The starting design is a nanobody that lies across a helix near the C-terminus of the ribonuclease P protein component from a Chloroflexota bacterium, with CDR3 running alongside the target's tail. Every structure and binding effect described here comes from computation, not experiment.

Target: MNKQKKLLKTTDFNDVRKRGRSWSDRNLILVVAKRESFNSNEHTRIGFIVSKKIGNAVVRNKCKRRLRELLSKIEIAYGFDVVFICRKSMVASRYEEIQFSVISLLSRAQLIKSMATNVD

Starting design: QVKLQQSGGGLVQPGGSLRLSCAASESIFRKSWFGWYRQAPGNQRELVATISSKGRAYYADSVKGRFTISRDNAKNTVYLQMNNLEPGDTAVYYCNLISLSESRGARQYWGQGTQVTVSS

Structure prediction before any mutation:
């Protein structure tokens, strides 16, 4: 389990969408807001929105599962609330296309955790 | 260990062109995504362009049509061709590598930076 990520409650989605900044491509919309915790912003919370217009429950659950799997492989900066909104074109997209969208959007939002560069 | 070696940059008049280079070791080059970021004094670092391991590119709106990111797998080098430069393009430019790991999360690493100055 990625220690940097917790599930964002659905009751918080509208708040994040109101306060956040967004980036999009053909597959996804990414909304990011800083968490307002006084004591700590250690964990980033992640939520997924897949509209019923995207498809039936099987299709929608598959979209969420693919996104969760991709995100489990990415180290994300601490202290944010992040919502991924699935767009219709994602349903037919190949894994590599969705990976491109996820990494590209996270890079544009500067959410991928930075590591020191070794010279050796 | 990740090694990124940047070259290129310098002083150029408005309307001029420069090409930046970023070399990485052969062992990580093919599987990595690359990007160029820039940072002007007093500003936050911003994304300029990215290129996936398979050559798919994204460009910030401010440079679209003027800048081109490319990769040369034979030389293990990524390039940023910058045309029609404007004074607002003045910044330190950083090469960025995103490594993809089957067992670890994706992480990003930074080059040393190179100054680009566009001055009339």
């Amino acid at each position: 389990m990625n220690k940097q990520k917790k599930l964002l409650k659905t009751t918080d989605f509208n708040d994040v969408r109101k306060r956040g900044r967004s980036w999009s491509d053909r597959n996804l919309i990414l909304v990011v807001a800083k968490r307002e915790s006084f004591n700590s912003n250690e964990h980033t919370r992640i939520g997924f929105i897949v509209s019923k217009k995207i498809g039936n429950a099987v299709v929608r659950n598959k979209c969420k599962r693919r996104l969760r799997e991709l995100l489990s492989k990415i180290e994300i900066a601490y202290g944010f609330d992040v919502v991924f909104i699935c767009r219709k074109s994602m349903v037919a997209s190949r894994y590599e296309e969705i990976q491109f969208s996820v990494i590209s959007l996270l890079s544009r939002a500067q959410l991928i955790k930075s590591m020191a560069t070794n010279v050796d | 260990q990740v090694k990124l070696q940047q070259s290129g940059g310098g002083l150029v008049q408005p309307g001029g062109s420069l090409r930046l280079s970023c070399a990485a070791s052969e062992s990580i080059f093919r599987k990595s995504w690359f990007g160029w970021y820039r940072q002007a004094p007093g500003n936050q670092r911003e994304l300029v362009a990215t290129i996936s391991s398979k050559g798919r590119a994204y460009y910030a709106d401010s440079v679209k049509g003027r800048f081109t990111i490319s990769r040369d797998n034979a030389k293990n080098t990524v390039y940023l061709q910058m045309n029609n430069l404007e004074p607002g393009d003045t910044a330190v430019y950083y090469c960025n590598l995103i490594s993809l790991s089957e067992s670890r999360g994706a992480r990003q690493y930074w080059g040393q930076g190179t100054q680009v100055t566009v001055s009339s």

Numbering is sequential along each chain, not by an antibody scheme. On the helix, the binder's W33, S52 and R56 gather around target F100, and its Y58 reaches target R108. CDR3 makes backbone hydrogen bonds to target K73, E75, K113 and M115, with framework residues adding contacts along the tail. This design is the first baseline, and mutated positions always belong to the binder.

The first variant, I98->G, removes a CDR3 side chain that rests against target I112. Predicted binding is greatly reduced, and the model cannot place the binder with confidence. Glycine probably costs both a hydrophobic contact and some rigidity at the base of CDR3.

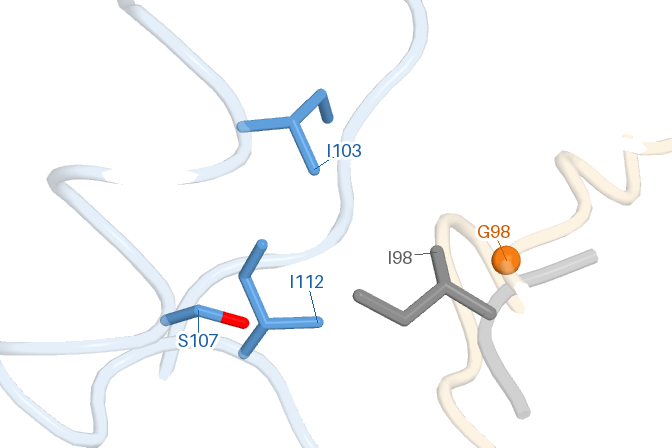
I98->G near target I103, S107 and I112, with the old side chain in gray, the new one in orange and target residues in blue. Dashes in these pictures mark polar contacts in a single prediction; a bond that most other predictions lack is treated as absent in the text.

Next comes S53->P/R56->L/G105->L/Q108->L. S53 has no steady contact, R56 lies on target F100 close to the like charge of target R26, G105 grazes target K73 to E75, and Q108 hydrogen-bonds to target I112 through M115. This variant is expected to be a stronger binder and becomes the baseline. L56 keeps F100 without the charge clash, L105 packs on target K73 and E75, and L108 retains the backbone bonds, while P53 still makes no steady contact. Less repulsion and more packing are plausible causes, though neither is isolated.

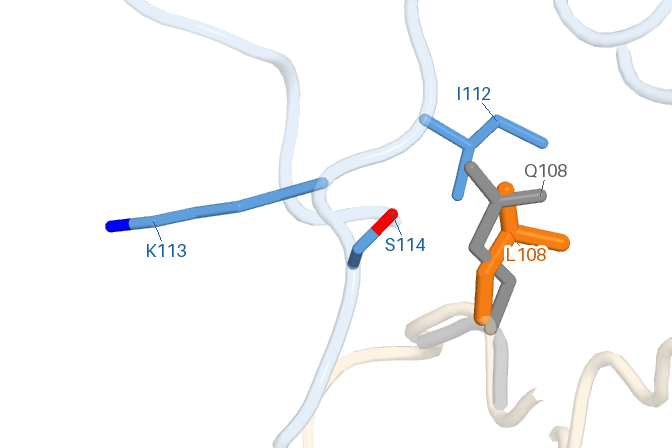
Q108->L beside target I112, K113 and S114.

In A57->S/Y58->R/L105->F/L108->Q, A57 only brushes target F100, Y58 packs and hydrogen-bonds with target R108, L105 lies on target K73 and E75, and L108 on target I112. The combination is expected to hurt. Q108 adds hydrogen bonds and R58 forms a salt bridge with target D25, but R58 also leaves target R108 and approaches target R26, and F105 loses K73. Those costs may outweigh the new polar contacts.

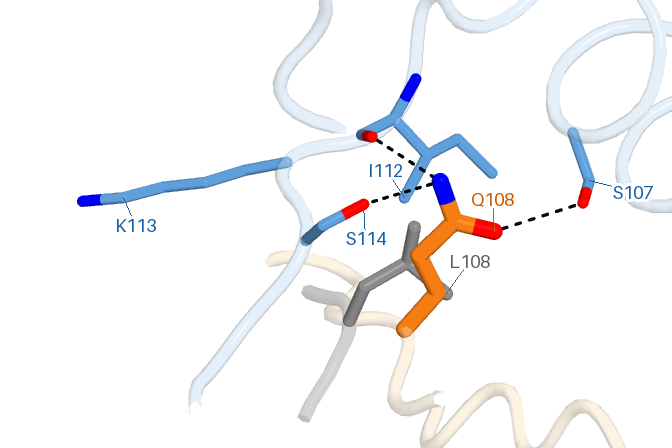
L108->Q with target S107, I112, K113 and S114.

W33->V/A57->M/L100->E/L105->T changes the tryptophan covering target Q99, F100 and I103, the marginal contacts at 57 and 100, and the leucine on target K73 and E75. By the model, it is much less likely to bind. V33 no longer reaches Q99 and E100 finds no steady partner, while T105 keeps its neighbors. Thinner hydrophobic cover of the helix may contribute.

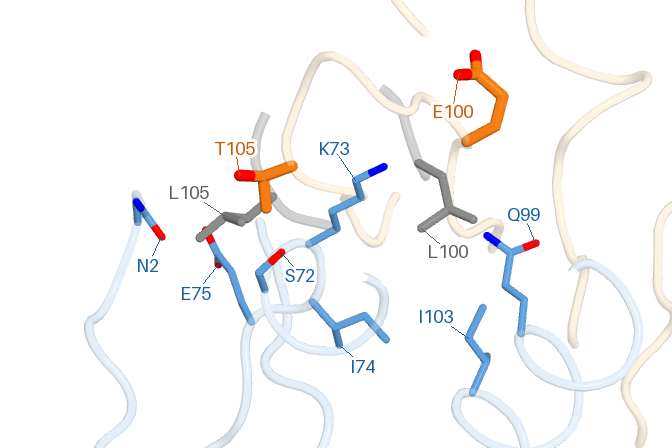
L105->T and L100->E among target N2, S72, K73, I74, E75, Q99 and I103.

A106->P replaces a residue that touches target I74 and pairs its backbone with target K73 and E75. Predicted binding is reduced. Proline packs on K73 and I74, but the pairing disappears, as does the backbone bond from binder L108 to target K113. Proline has no amide hydrogen to donate, which probably makes it a poor fit for this stretch.

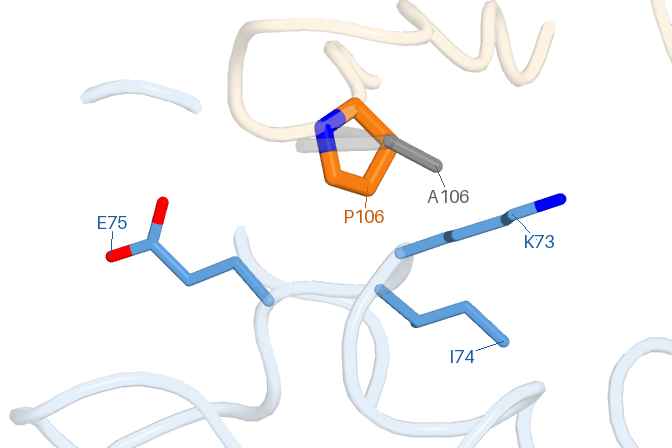
A106->P beside target K73, I74 and E75.

The variant S52->T/K54->S/A57->G/L100->I alters a contact with target F100 at 52, a salt bridge to target E96 at 54, and light touches on the helix at 57 and 100. It is expected to be a far weaker binder, and no reliable complex emerges. Losing the salt bridge or loosening CDR2 with glycine could be responsible.

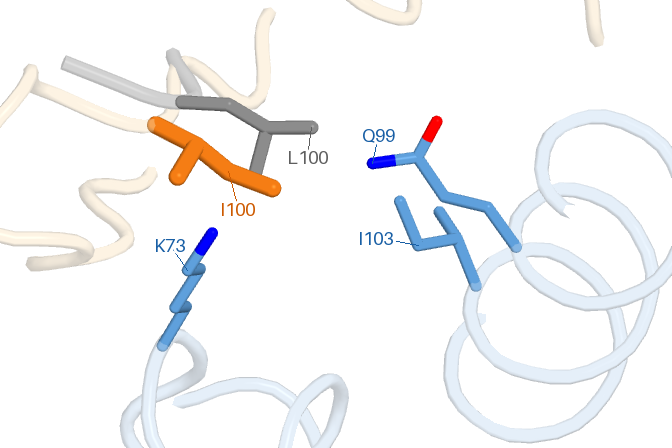
L100->I near target K73, Q99 and I103, with the variant laid onto the earlier design's pose.

L56->V shortens a side chain that lies on target F100. The model makes this variant much less likely to bind. Valine has no steady contact, and binder K54 stops packing on target E96. Position 56 apparently needs enough length to reach the aromatic ring.

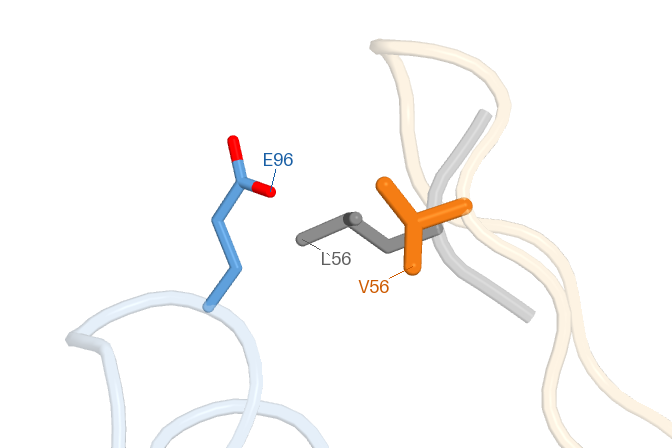
L56->V near target E96, with the old binder laid onto the new pose.

Y58->K/R104->L/L105->Q/A106->V replaces the partner of target R108 together with the CDR3 residues along target K73 to E75, of which R104 makes only a glancing contact. Predicted binding falls sharply, with no dependable pose to inspect. A lysine facing R108 could be repulsive, but the effects cannot be separated.

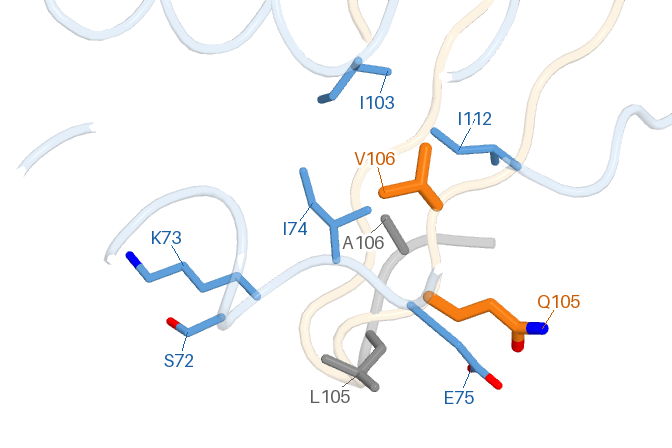
A106->V and L105->Q among target S72, K73, I74, E75, I103 and I112.

Y58->I changes only the tyrosine that packs and hydrogen-bonds with target R108. It is expected to hurt badly. Isoleucine settles on target E97 and F100 instead, and binder framework contacts with target S107 and Q110 are lost. Tyrosine offers arginine a flat ring and a hydroxyl, and hydrophobicity alone seems no substitute.

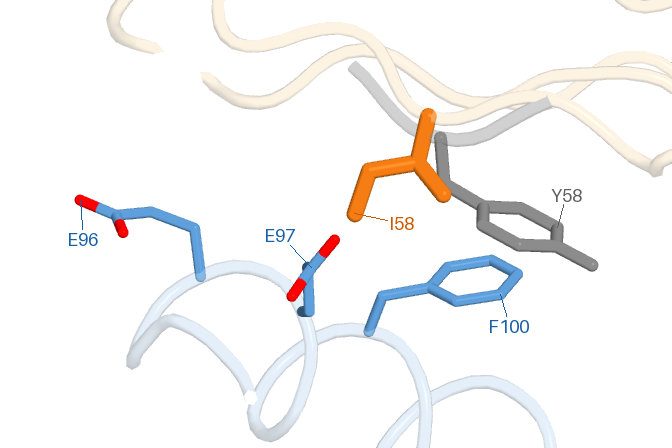
Y58->I near target E96, E97 and F100, with the old binder laid onto the new pose.

W33->L puts a smaller side chain where tryptophan spans target Q99, F100 and I103. Here the model expects a much weaker binder. Leucine keeps F100 and I103 but not Q99, and farther away the backbone bond from binder A106 to target E75 is lost. Leucine may seat the binder poorly on the helix, although the local contacts hardly explain so large a drop.

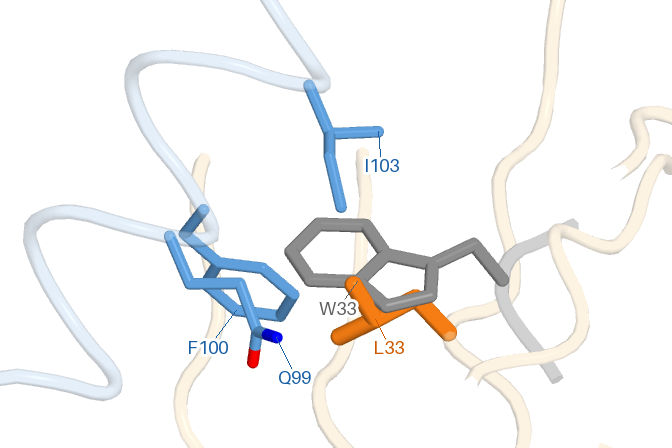
W33->L against target Q99, F100 and I103.

L108->Q restores the starting residue where leucine packs on target I112 and makes backbone bonds to target K113 and M115. Predicted binding is essentially unchanged, and the baseline keeps leucine. Glutamine preserves those contacts and adds hydrogen bonds to target I112 and S114, which perhaps only repay the cost of shedding water. The earlier gain and loss involving position 108 therefore probably came from the accompanying mutations.

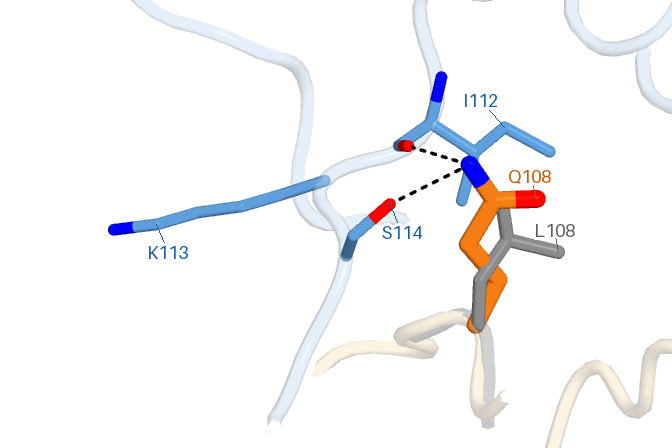
L108->Q alongside target I112, K113 and S114.

A57->T enlarges a residue that just grazes target F100. Predicted binding is improved, and T57 joins the baseline. Threonine is no more engaged with F100, but in CDR3, L105 now touches target I74, L108 touches target S114, and R107 nears the like charge of target K113. The contacts offer no clear explanation, though threonine might steady CDR2.

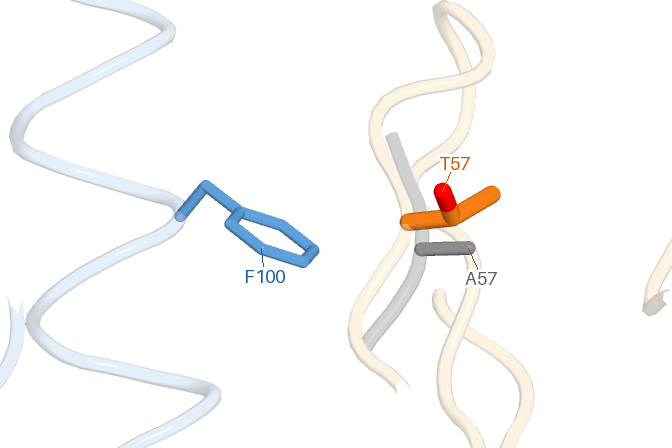
A57->T near target F100.

In L56->F/A106->I/R107->Q/L108->F, L56 starts on target E97 and F100, R107 forms a salt bridge with target E75, and A106 and L108 supply backbone bonds to the target loop and tail. The result is far less likely to bind, by the model. The larger side chains at 56, 106 and 108 all find packing, but the salt bridge and backbone bonds vanish, and binder L105 leaves target K73 and E75. Together, the mutations seem to pull CDR3 out of register.

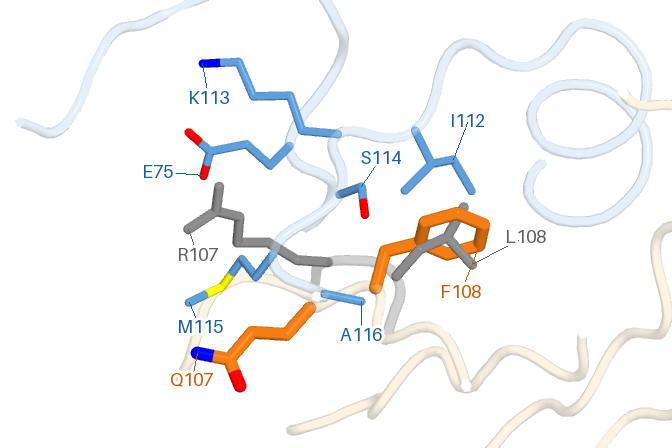
L108->F and R107->Q with target E75, I112, K113, S114, M115 and A116.

I28->V/W33->I/F34->L/A106->I alters two CDR1 residues with no steady target contact, the tryptophan on target Q99, F100 and I103, and the alanine paired with target K73 and E75. The model expects a stronger binder, and this becomes the baseline. The pose shifts: I33 packs on F100 and I103, while I106 packs on target I74 and keeps the backbone bond to K73. Binder Y37 and L47 give up contacts with the helix. Since W33->L hurt alone and A106->I appeared in the previous variant, the benefit probably depends on side-chain shape and on the combination.

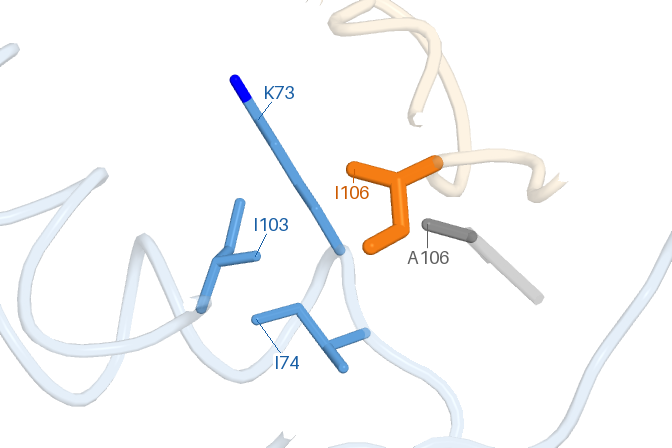
A106->I beside target K73, I74 and I103.

With T57->V/Y58->E/S101->K/R107->N, the only substantial contact being replaced is Y58 on target R108. T57 and S101 skim target F100 and K73 respectively, and R107 now has no steady partner. Predicted binding is greatly reduced. Despite its complementary charge, E58 makes no salt bridge with R108 and lies on F100 instead, while N107 touches target M115. Losing the tyrosine is a likely contributor.

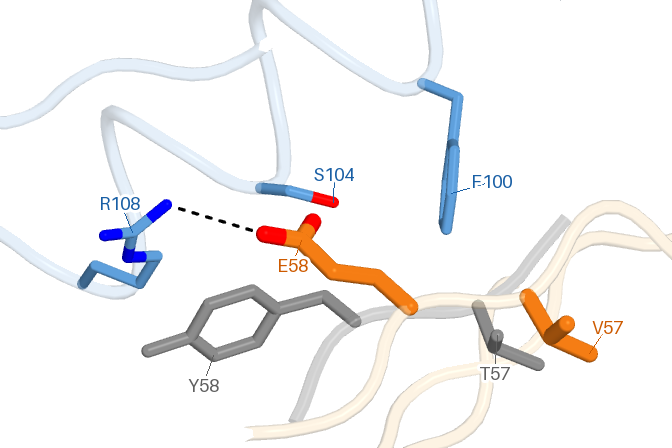
Y58->E and T57->V near target F100, S104 and R108.

Y109->F takes the hydroxyl from a ring that rests on target N118. Predicted binding stays about the same, and the baseline retains tyrosine. Phenylalanine makes no steady contact, suggesting that this part of the tail contributes little in the present pose.

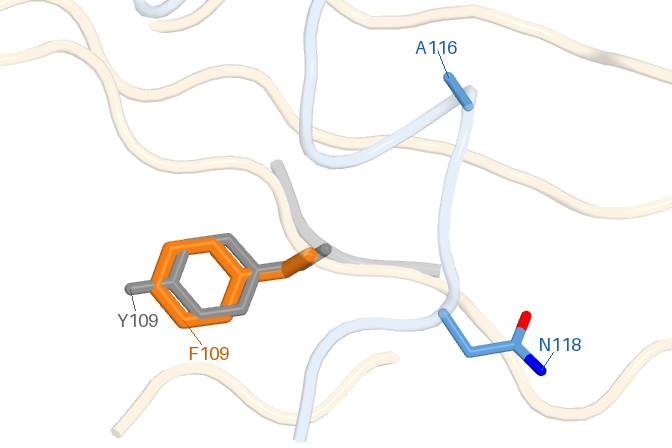
Y109->F near target A116 and N118.

T57->I/Y58->L/L100->S/I106->V changes the residue brushing target F100, the partner of target R108, a leucine on target Q99 and an isoleucine on target I74. This variant is expected to be a weaker binder. V106 keeps I74 and the backbone bond to target K73, but L58 and S100 scarcely reach the helix. Those loosened contacts are the likelier causes.

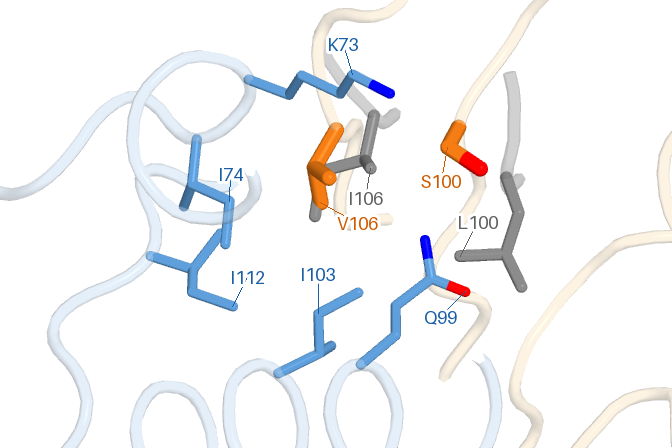
I106->V and L100->S with target K73, I74, Q99, I103 and I112.

Before the mutations S52->E/I98->T/L105->F/Y109->L, S52 sits on target F100, I98 lightly touches target I103 and S107, L105 lies on target K73 and E75, and Y109 meets target N118. Together they are expected to hurt severely, and the model finds no convincing arrangement. A charge beside F100 or a less hydrophobic residue at 98 might be responsible.

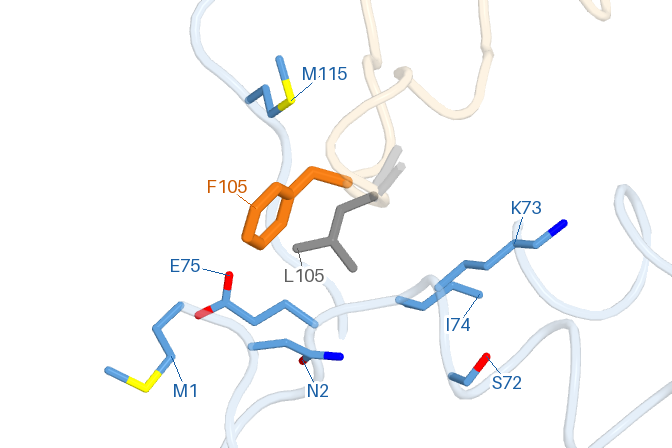
L105->F with target M1, N2, S72, K73, I74, E75 and M115.

T50->S/L105->T/I106->L/L108->F exchanges residues that pack, in order, on target F100, K73 and E75, I74, and I112. Predicted binding is about level, so the baseline stays. S50 and F108 keep their partners, and T105 holds only E75. L106 moves onto target K73 and I103 while preserving its backbone bond. The new packing may simply balance what is lost.

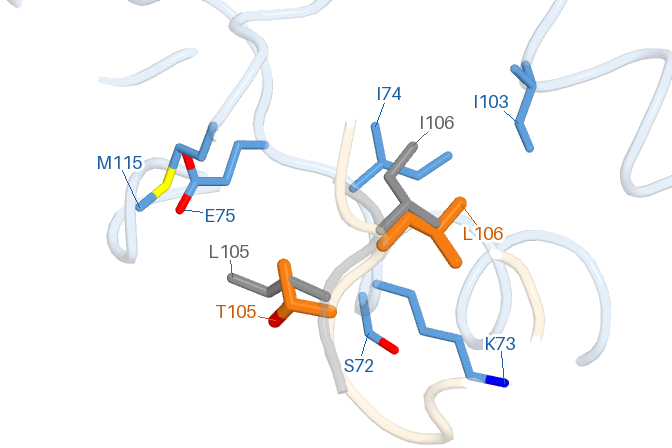
I106->L and L105->T among target S72, K73, I74, E75, I103 and M115.

The best design overall is thus the baseline reached with I28->V/W33->I/F34->L/A106->I, which also carries P53, L56, T57, L105 and L108. By the model, it is far more likely to bind than the starting design, and its interface is predicted with confidence.

Final design: QVKLQQSGGGLVQPGGSLRLSCAASESVFRKSILGWYRQAPGNQRELVATISPKGLTYYADSVKGRFTISRDNAKNTVYLQMNNLEPGDTAVYYCNLISLSESRLIRLYWGQGTQVTVSS

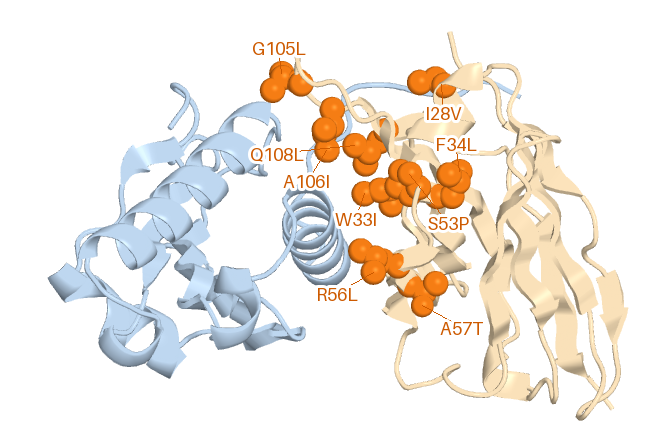
The whole final complex, with the target in pale blue, the binder in pale orange and side chains that differ from the start as orange spheres.

The predictions favor a binder that covers target F100 and I103 with well-fitted, uncharged side chains. Leucine at binder position 56 reaches F100 where valine falls short, and position 33 works as tryptophan or, with its accompanying mutations, isoleucine. Around this patch, the best design pairs binder K54 with target E96 and binder Y58 with target R108, and every variant lacking that tyrosine is predicted to bind less well. Threonine is preferred to alanine at 57, for reasons that remain unclear.

In CDR3, the predictions favor a backbone at 106 that can hydrogen-bond to target K73, with side chains at 105 and 106 packed along target K73 to E75. The side chains at 108 and 109, facing the tail, are more forgiving. The model argues against glycine at 98, proline at 106, leucine alone at 33 and, less directly, positive charge near target R26.